Engineer: The target is a TNF receptor-associated factor 6-like protein from Dermacentor ticks, possibly a single domain of it. The site spans helices, strands and loops, and the binder is a nanobody.

Target sequence: MQATTYTLEGFKCPFVNGRPITFEQPLPSVCVCVNCEVFAADAALLPCRHTLCGRCLKDACDGHSSEHRPPSGWCPLDGEYFVDEEVVDVYFPLEHLMALPVHCFHAGLGCTLDGVLGDLQDHLQECLFGTRAFVLTTRCL

Starting nanobody: QVQLQESGGGLVQPGGSLRLSCAASGSISDFFFMGWYRQPPGKQREWVATIDDEGNTGYADSVKGRFAISRDNAKNTVYLQMNDLKPEDTAVYYCNAIEVDDYSWGQGTQVTVSS

In silico complex, binder last:
């Protein structure tokens, strides 16, 4: 079992975005931005077959976009040109993400959470290895 | 790279049903998930439904309760049962398959919902 840590971006669940989460198995690389390495809920697949998150897609088009035109730009990894019509969005549903096995944030302290991402928010309120809980008030459901 | 072939599209009246099929050239038990996207006329491709290797499903809000995704690993096929079809469901429907290190798209099948 090869646990892999990702920083997630773009999911409709504020709890999961922007923090490192360790999954018990590797996630699909098509959802990983080649530029900043976040795992994106809405990944932009370029015609060169590389993937960008929304932020990196916008940055790849800076200086060549107008405020009313679809982005066009260059892949930051291989320099290949693209236009908006060539970009295909690949969506990773929140429901699938929440069903994936994960480690607790306190696994380094000995926490052995045996559950899925969907359970992690509730687990953290009761985790014996955590410091005094700051309760996360935003729930994904 | 695994090849995907959609079938089952066609012309149907509003309120009707269609069942789309996506046949894979290899075992679908190896895919992280498979799903359906659609591209309405003049619009971007949008997500419709996904099924993972454990049978968990997800649906876009616009189709929830009307569409059902399923899989048959023995036939290497994923299905989309579409009920209570509406004119806004008119689109080219694409199947995809996602693995850890690869992905595939089908060529698409046209669904037209019209009186």
């Amino acid at each position: 079992m090869q646990a892999t840590t990702y920083t997630l971006e773009g999911f409709k669940c504020p709890f999961v975005n922007g923090r490192p989460i360790t999954f018990e198995q590797p996630l699909p690389s098509v959802c990983v931005c080649v530029n900043c390495e976040v795992f994106a809920a809405d990944a932009a697949l370029l015609p060169c077959r590389h993937t960008l998150c929304g932020r990196c897609l916008k940055d790849a088009c800076d200086g060549h976009s107008s405020e009313h035109r679809p982005p066009s730009g260059w892949c930051p990894l291989d320099g290949e040109y693209f236009v908006d019509e060539e970009v295909v969005d690949v969506y990773f549903p929140l429901e699938h993400l929440m069903a994936l096995p994960v480690h607790c944030f306190h696994a380094g302290l000995g926490c052995t959470l045996d559950g899925v991402l969907g359970d992690l928010q509730d687990h953290l309120q009761e985790c014996l290895f955590g410091t005094r809980a700051f309760v996360l008030t935003t729930r994904c459901l | 790279q695994v090849q995907l072939q959609e079938s089952g599209g066609g012309l149907v009246q509003p309120g009707g049903s269609l069942r789309l099929s996506c046949a894979a050239s290899g075992s679908i038990s190896d895919f992280f998930f498979m799903g359906w996207y659609r591209q309405p006329p003049g619009k971007q491709r949008e997500w419709v439904a996904t099924i993972d290797d454990e049978g968990n499903t997800g649906y876009a809000d616009s189709v929830k309760g009307r569409f059902a995704i399923s899989r048959d690993n023995a036939k290497n096929t994923v299905y989309l049962q579409m009920n209570d079809l509406k004119p806004e469901d008119t689109a080219v429907y694409y199947c995809n398959a996602i693995e850890v290190d690869d992905y595939s798209w089908g060529q698409g099948t046209q669904v037209t919902v019209s009186s």

How do they meet?

Analyst: Every structure and effect on binding here is computed, not measured. Numbering runs sequentially along each chain rather than by an antibody scheme. The nanobody's binding loops, CDR1 to CDR3, cover target L27 to V30, L45, R49, F92, P93, H96 and L100. Its framework also takes part, meeting target D84, V88, Y91 and P93.

Engineer: What happens with I51V+Y103R, in CDR2 and CDR3?

Analyst: That mutant scores far below the starting design, our baseline. Binder Y103 lies against target V30, L45 and R49, while I51 only grazes target H96. The mutant cannot be placed reliably. Arginine would bring positive charge beside R49, a plausible penalty, but the two substitutions are not separated.

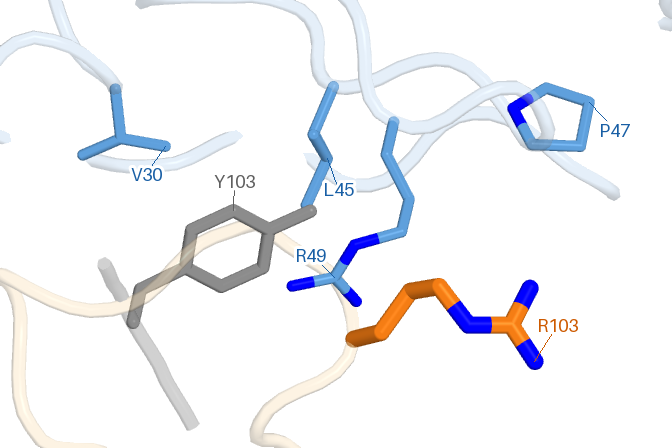
Y103R overlaid on the earlier pose near target V30, L45, P47 and R49, with the old side chain gray, the new one orange and target residues blue. These views use one predicted model apiece and draw its polar contacts as dashes; the text follows the consensus of the predictions, so the two can differ.

Engineer: And F33Y, in CDR1?

Analyst: It is predicted to bind much more weakly. Binder F33 rests against target F92, and with tyrosine there is no dependable bound arrangement. Since only a hydroxyl is added, this spot probably has little tolerance for extra length or polarity.

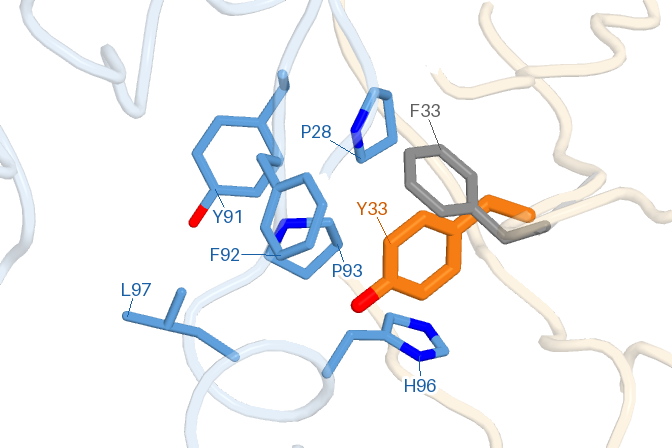
F33Y superimposed on the earlier pose, with target P28, F92, P93 and H96.

Engineer: How does the CDR2 pair I51Y+D52L fare?

Analyst: Predicted affinity decreases sharply. Binder D52 sits against target H96 and hydrogen-bonds to it, which a leucine side chain cannot do. Tyrosine also adds bulk at position 51, which hardly reaches the target. Either could matter, and the mutant's placement is too uncertain to tell.

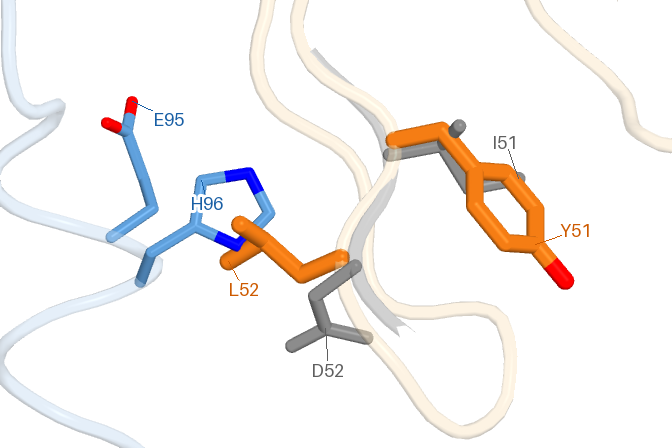
I51Y+D52L laid onto the earlier pose beside target E95 and H96.

Engineer: What about F32I, in CDR1?

Analyst: This substitution is predicted to weaken binding greatly. Binder F32 covers a hydrophobic patch of target L27, P28, F92 and L100. The mutant has no trustworthy pose, but isoleucine is also hydrophobic, so the ring's reach and flat shape seem to matter.

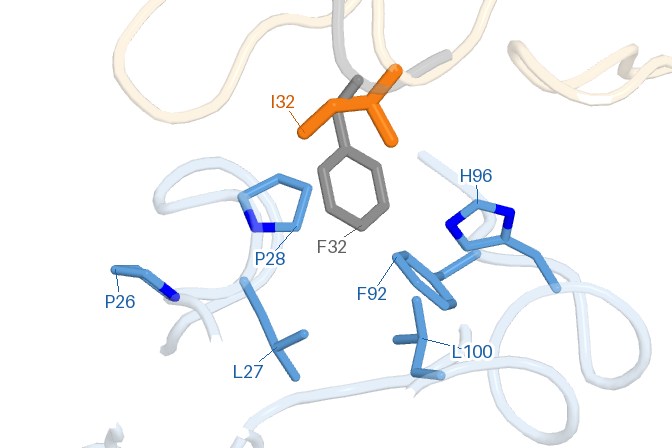
F32I with target P26, L27, P28, F92, H96 and L100.

Engineer: What does E99W do in CDR3?

Analyst: Predicted affinity is much lower. Binder E99 merely brushes target P28, and the mutant's position is unresolved, so contacts do not explain the result. A bulky tryptophan might disturb the loop, where neighboring V100 hydrogen-bonds through its backbone to target S29.

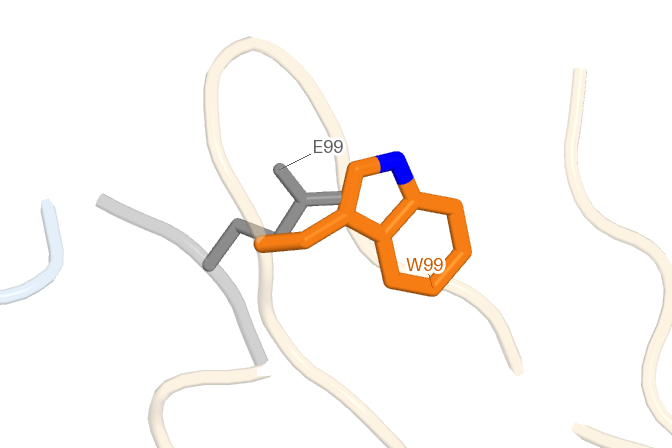
E99W overlaid on the earlier pose, with no target residue near enough to draw.

Engineer: Suppose we take F33Q+D102N.

Analyst: It scores far below the baseline. Glutamine removes the binder ring that meets target F92, and asparagine removes the charge with which D102, in CDR3, forms a salt bridge to target R49. No reliable complex emerges, and the loss cannot be assigned to either alone.

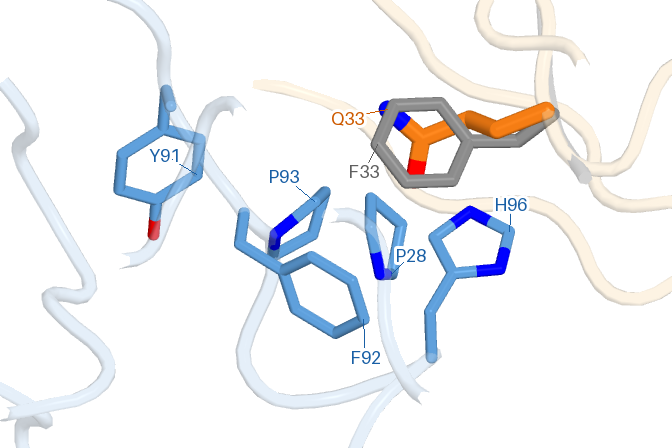
F33Q placed on the earlier pose, with target P28, Y91, F92, P93 and H96.

Engineer: How about F32G+F33Y?

Analyst: The pair is predicted to bind far more weakly, with no settled pose. Glycine strips away the side chain covering target L27, P28, F92 and L100, and may loosen CDR1. However, F33Y alone already carries a large penalty, so glycine's share is unknown.

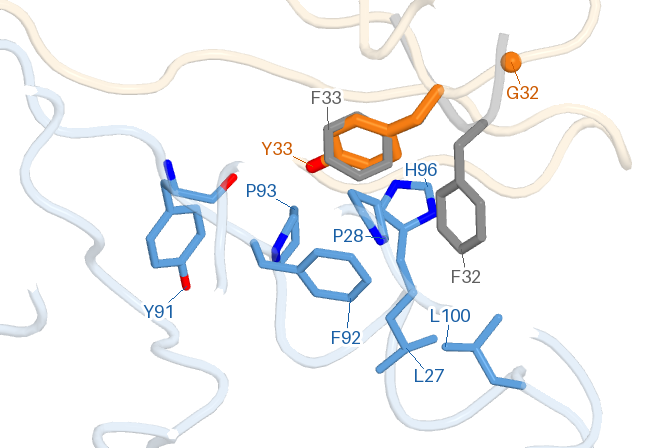
F32G+F33Y superimposed on the earlier pose near target L27, P28, F92 and L100.

Engineer: And F33W?

Analyst: Predicted affinity decreases steeply. Tryptophan remains aromatic, yet the contact with target F92 gives way to an uncertain placement. Taken with F33Y, this suggests a space that fits phenylalanine closely and does not accept just any ring.

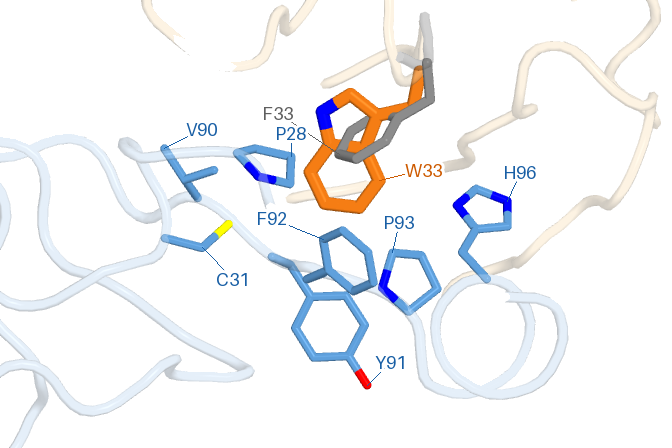
F33W among target P28, C31, V90, Y91, F92, P93 and H96.

Engineer: What comes of D102E?

Analyst: It is predicted to weaken binding. Glutamate keeps the charge, but the salt bridge to target R49 disappears and no lasting contact replaces it. Binder R45 also loses its contact with target V88. The extra methylene probably puts the carboxylate out of position, since a salt bridge depends on geometry as well as charge.

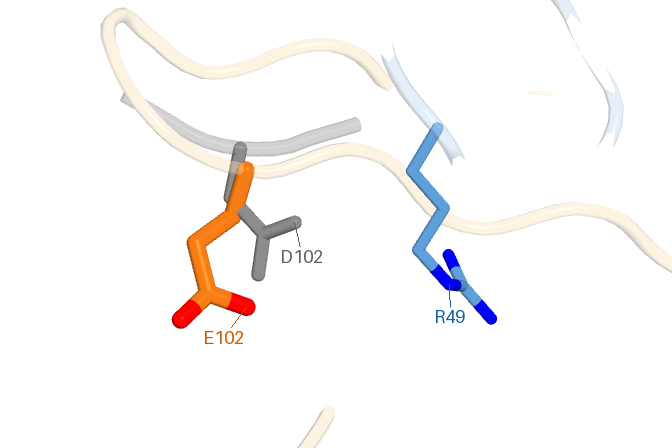
D102E shown with target R49.

Engineer: How does N56D, in CDR2, compare?

Analyst: It scores below the baseline. Binder N56 skims target H96 and A99, whereas aspartate holds no steady contact. Binder F32 gains a contact with target H96, yet the mutant still falls behind. These small shifts offer no clear explanation.

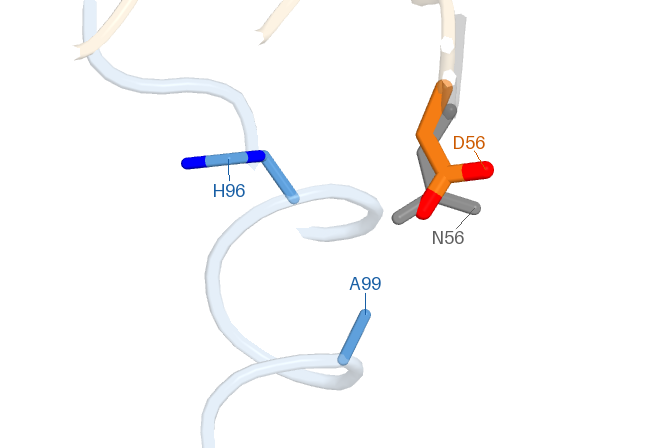
N56D shown with target H96 and A99.

Engineer: What about D53S+Y59L, also in CDR2?

Analyst: This mutant is predicted to bind more tightly and becomes the baseline, so both substitutions carry forward. Neither position has a persistent target contact before or after, but framework Y37 gains one with target V90. The effect may be indirect, perhaps a small change in how the nanobody sits, and neither substitution can take the credit alone.

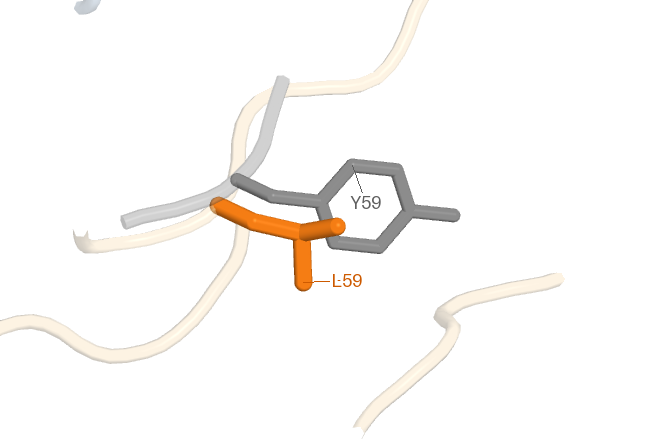
Y59L, with no target residue close enough to show.

Engineer: On that baseline, what does F33E+Y103D do?

Analyst: Its predicted affinity is far lower. In this baseline, binder F33 touches target F92, P93 and H96, while binder Y103 lies against target V30, L45 and R49, with a backbone hydrogen bond to R49. The mutant cannot be positioned with confidence. Swapping both rings for acids likely sacrifices hydrophobic packing and introduces charges that are costly to bury.

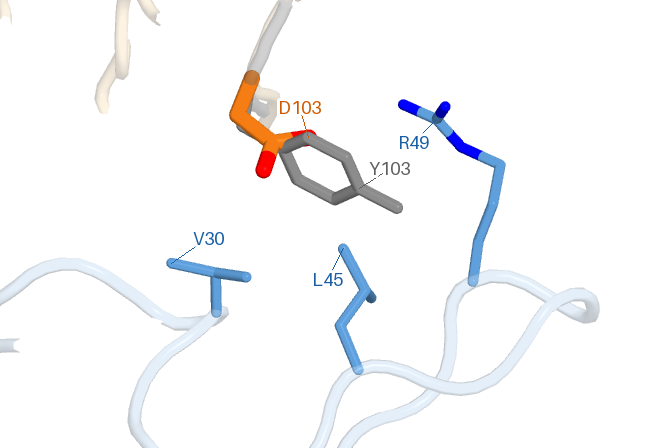
Y103D overlaid on the earlier pose beside target V30, L45 and R49.

Engineer: And N56Y+Y103D?

Analyst: That combination scores far below the baseline and yields no reliable pose. Binder N56 is at the fringe, near target H96 and A99, whereas Y103 is well engaged. Losing the ring at 103 is the likelier cause, though added bulk at 56 could contribute.

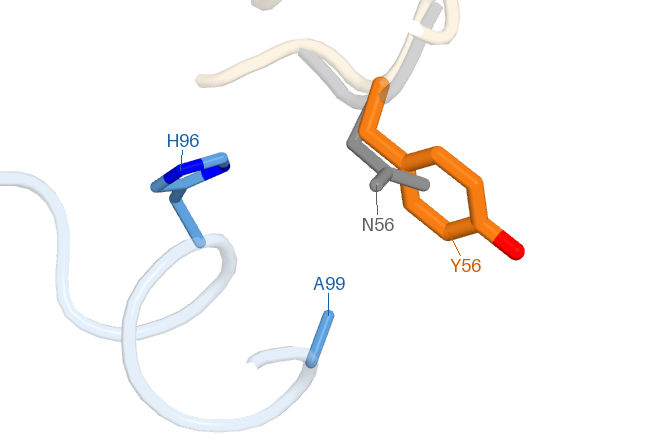
N56Y laid onto the earlier pose near target H96 and A99.

Engineer: What is the result for F32L?

Analyst: Predicted affinity decreases. Where phenylalanine spans target L27, P28, F92 and L100, leucine retains only P28. Binder F33 also gains target P28 and loses P93. As with isoleucine, a smaller aliphatic side chain seems unable to stand in for the ring.

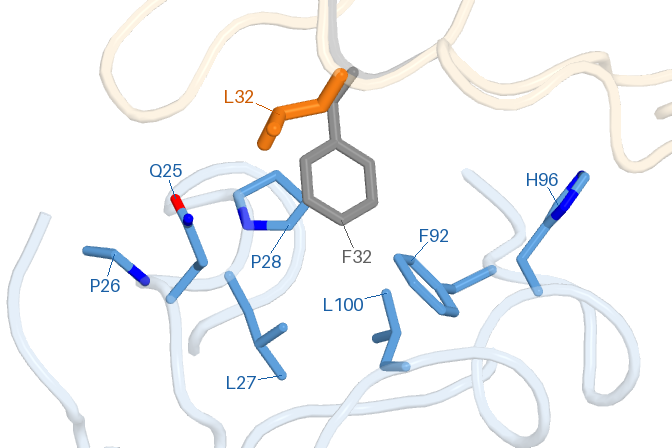
F32L with nearby target residues, including L27, P28, F92 and L100.

Engineer: How does Y103E fare?

Analyst: It is predicted to weaken binding severely. The nanobody adopts a different pose, in which glutamate has left target V30, L45 and R49 and only grazes target Y91. An acid might seem a natural partner for R49, but this lone substitution suggests that tyrosine's broad packing surface matters more than complementary charge.

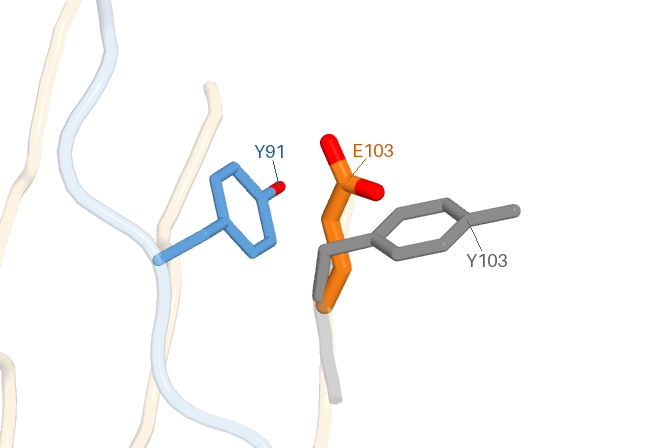
Y103E near target Y91, with the old binder superimposed on the new pose.

Engineer: What happens with F32L+D52S?

Analyst: The mutant is predicted to bind much more weakly. Leucine again keeps only target P28, with the same shift in binder F33. Serine scarcely reaches target H96, losing aspartate's hydrogen bond and packing there. Because the drop exceeds that for F32L alone, binder D52 appears to make a contribution of its own.

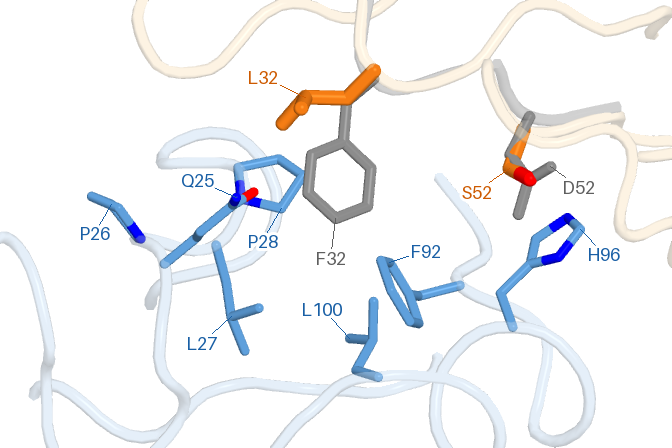
F32L+D52S with target L27, P28, F92, H96 and L100.

Engineer: And G58S, in CDR2?

Analyst: Predicted affinity increases, and the substitution joins the baseline. Glycine makes only glancing contact with target E95. Serine rests against target P93 and E95 and hydrogen-bonds to target H96. A small polar side chain apparently fills unused space and gives that histidine another partner alongside binder D52.

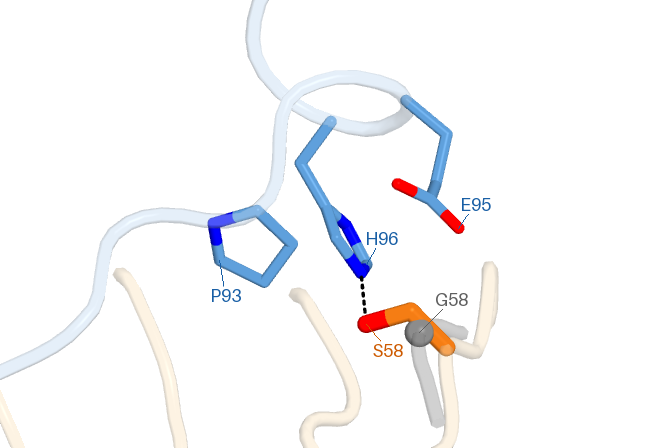
G58S beside target P93, E95 and H96.

Engineer: Which design comes out best overall?

Analyst: The one carrying D53S+G58S+Y59L. It scores far above the starting nanobody, and its interface is predicted with confidence.

Final sequence: QVQLQESGGGLVQPGGSLRLSCAASGSISDFFFMGWYRQPPGKQREWVATIDSEGNTSLADSVKGRFAISRDNAKNTVYLQMNDLKPEDTAVYYCNAIEVDDYSWGQGTQVTVSS

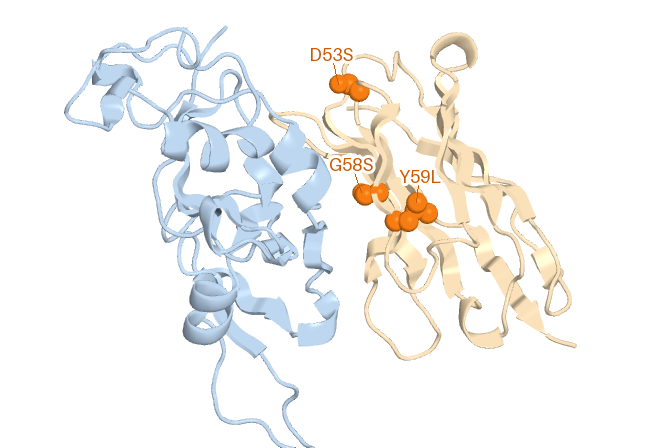
The whole final complex, with the target pale blue, the binder pale orange and the side chains of D53S+G58S+Y59L as orange spheres.

Engineer: So what does this target want from a binder?

Analyst: The predictions favor closely fitted aromatic side chains: binder F32 over target L27, P28, F92 and L100, binder F33 against target F92, P93 and H96, and binder Y103 across target V30, L45 and R49. Around these they favor short polar groups, with binder D102 pairing with target R49, and binder D52 and S58 hydrogen-bonding to target H96. Binder S53 and L59 are favored as a pair, for unclear reasons.

The modelled interface also uses binder I98 and V100 and framework Y37, Q44, R45, W47 and W105, though no mutant tests them. The predictions argue against replacing the rings with aliphatic or charged side chains, enlarging binder F33, lengthening D102, or introducing E99W or N56D. At this site, even a substitution that preserves charge or aromatic character can lower predicted affinity, probably because the fit changes.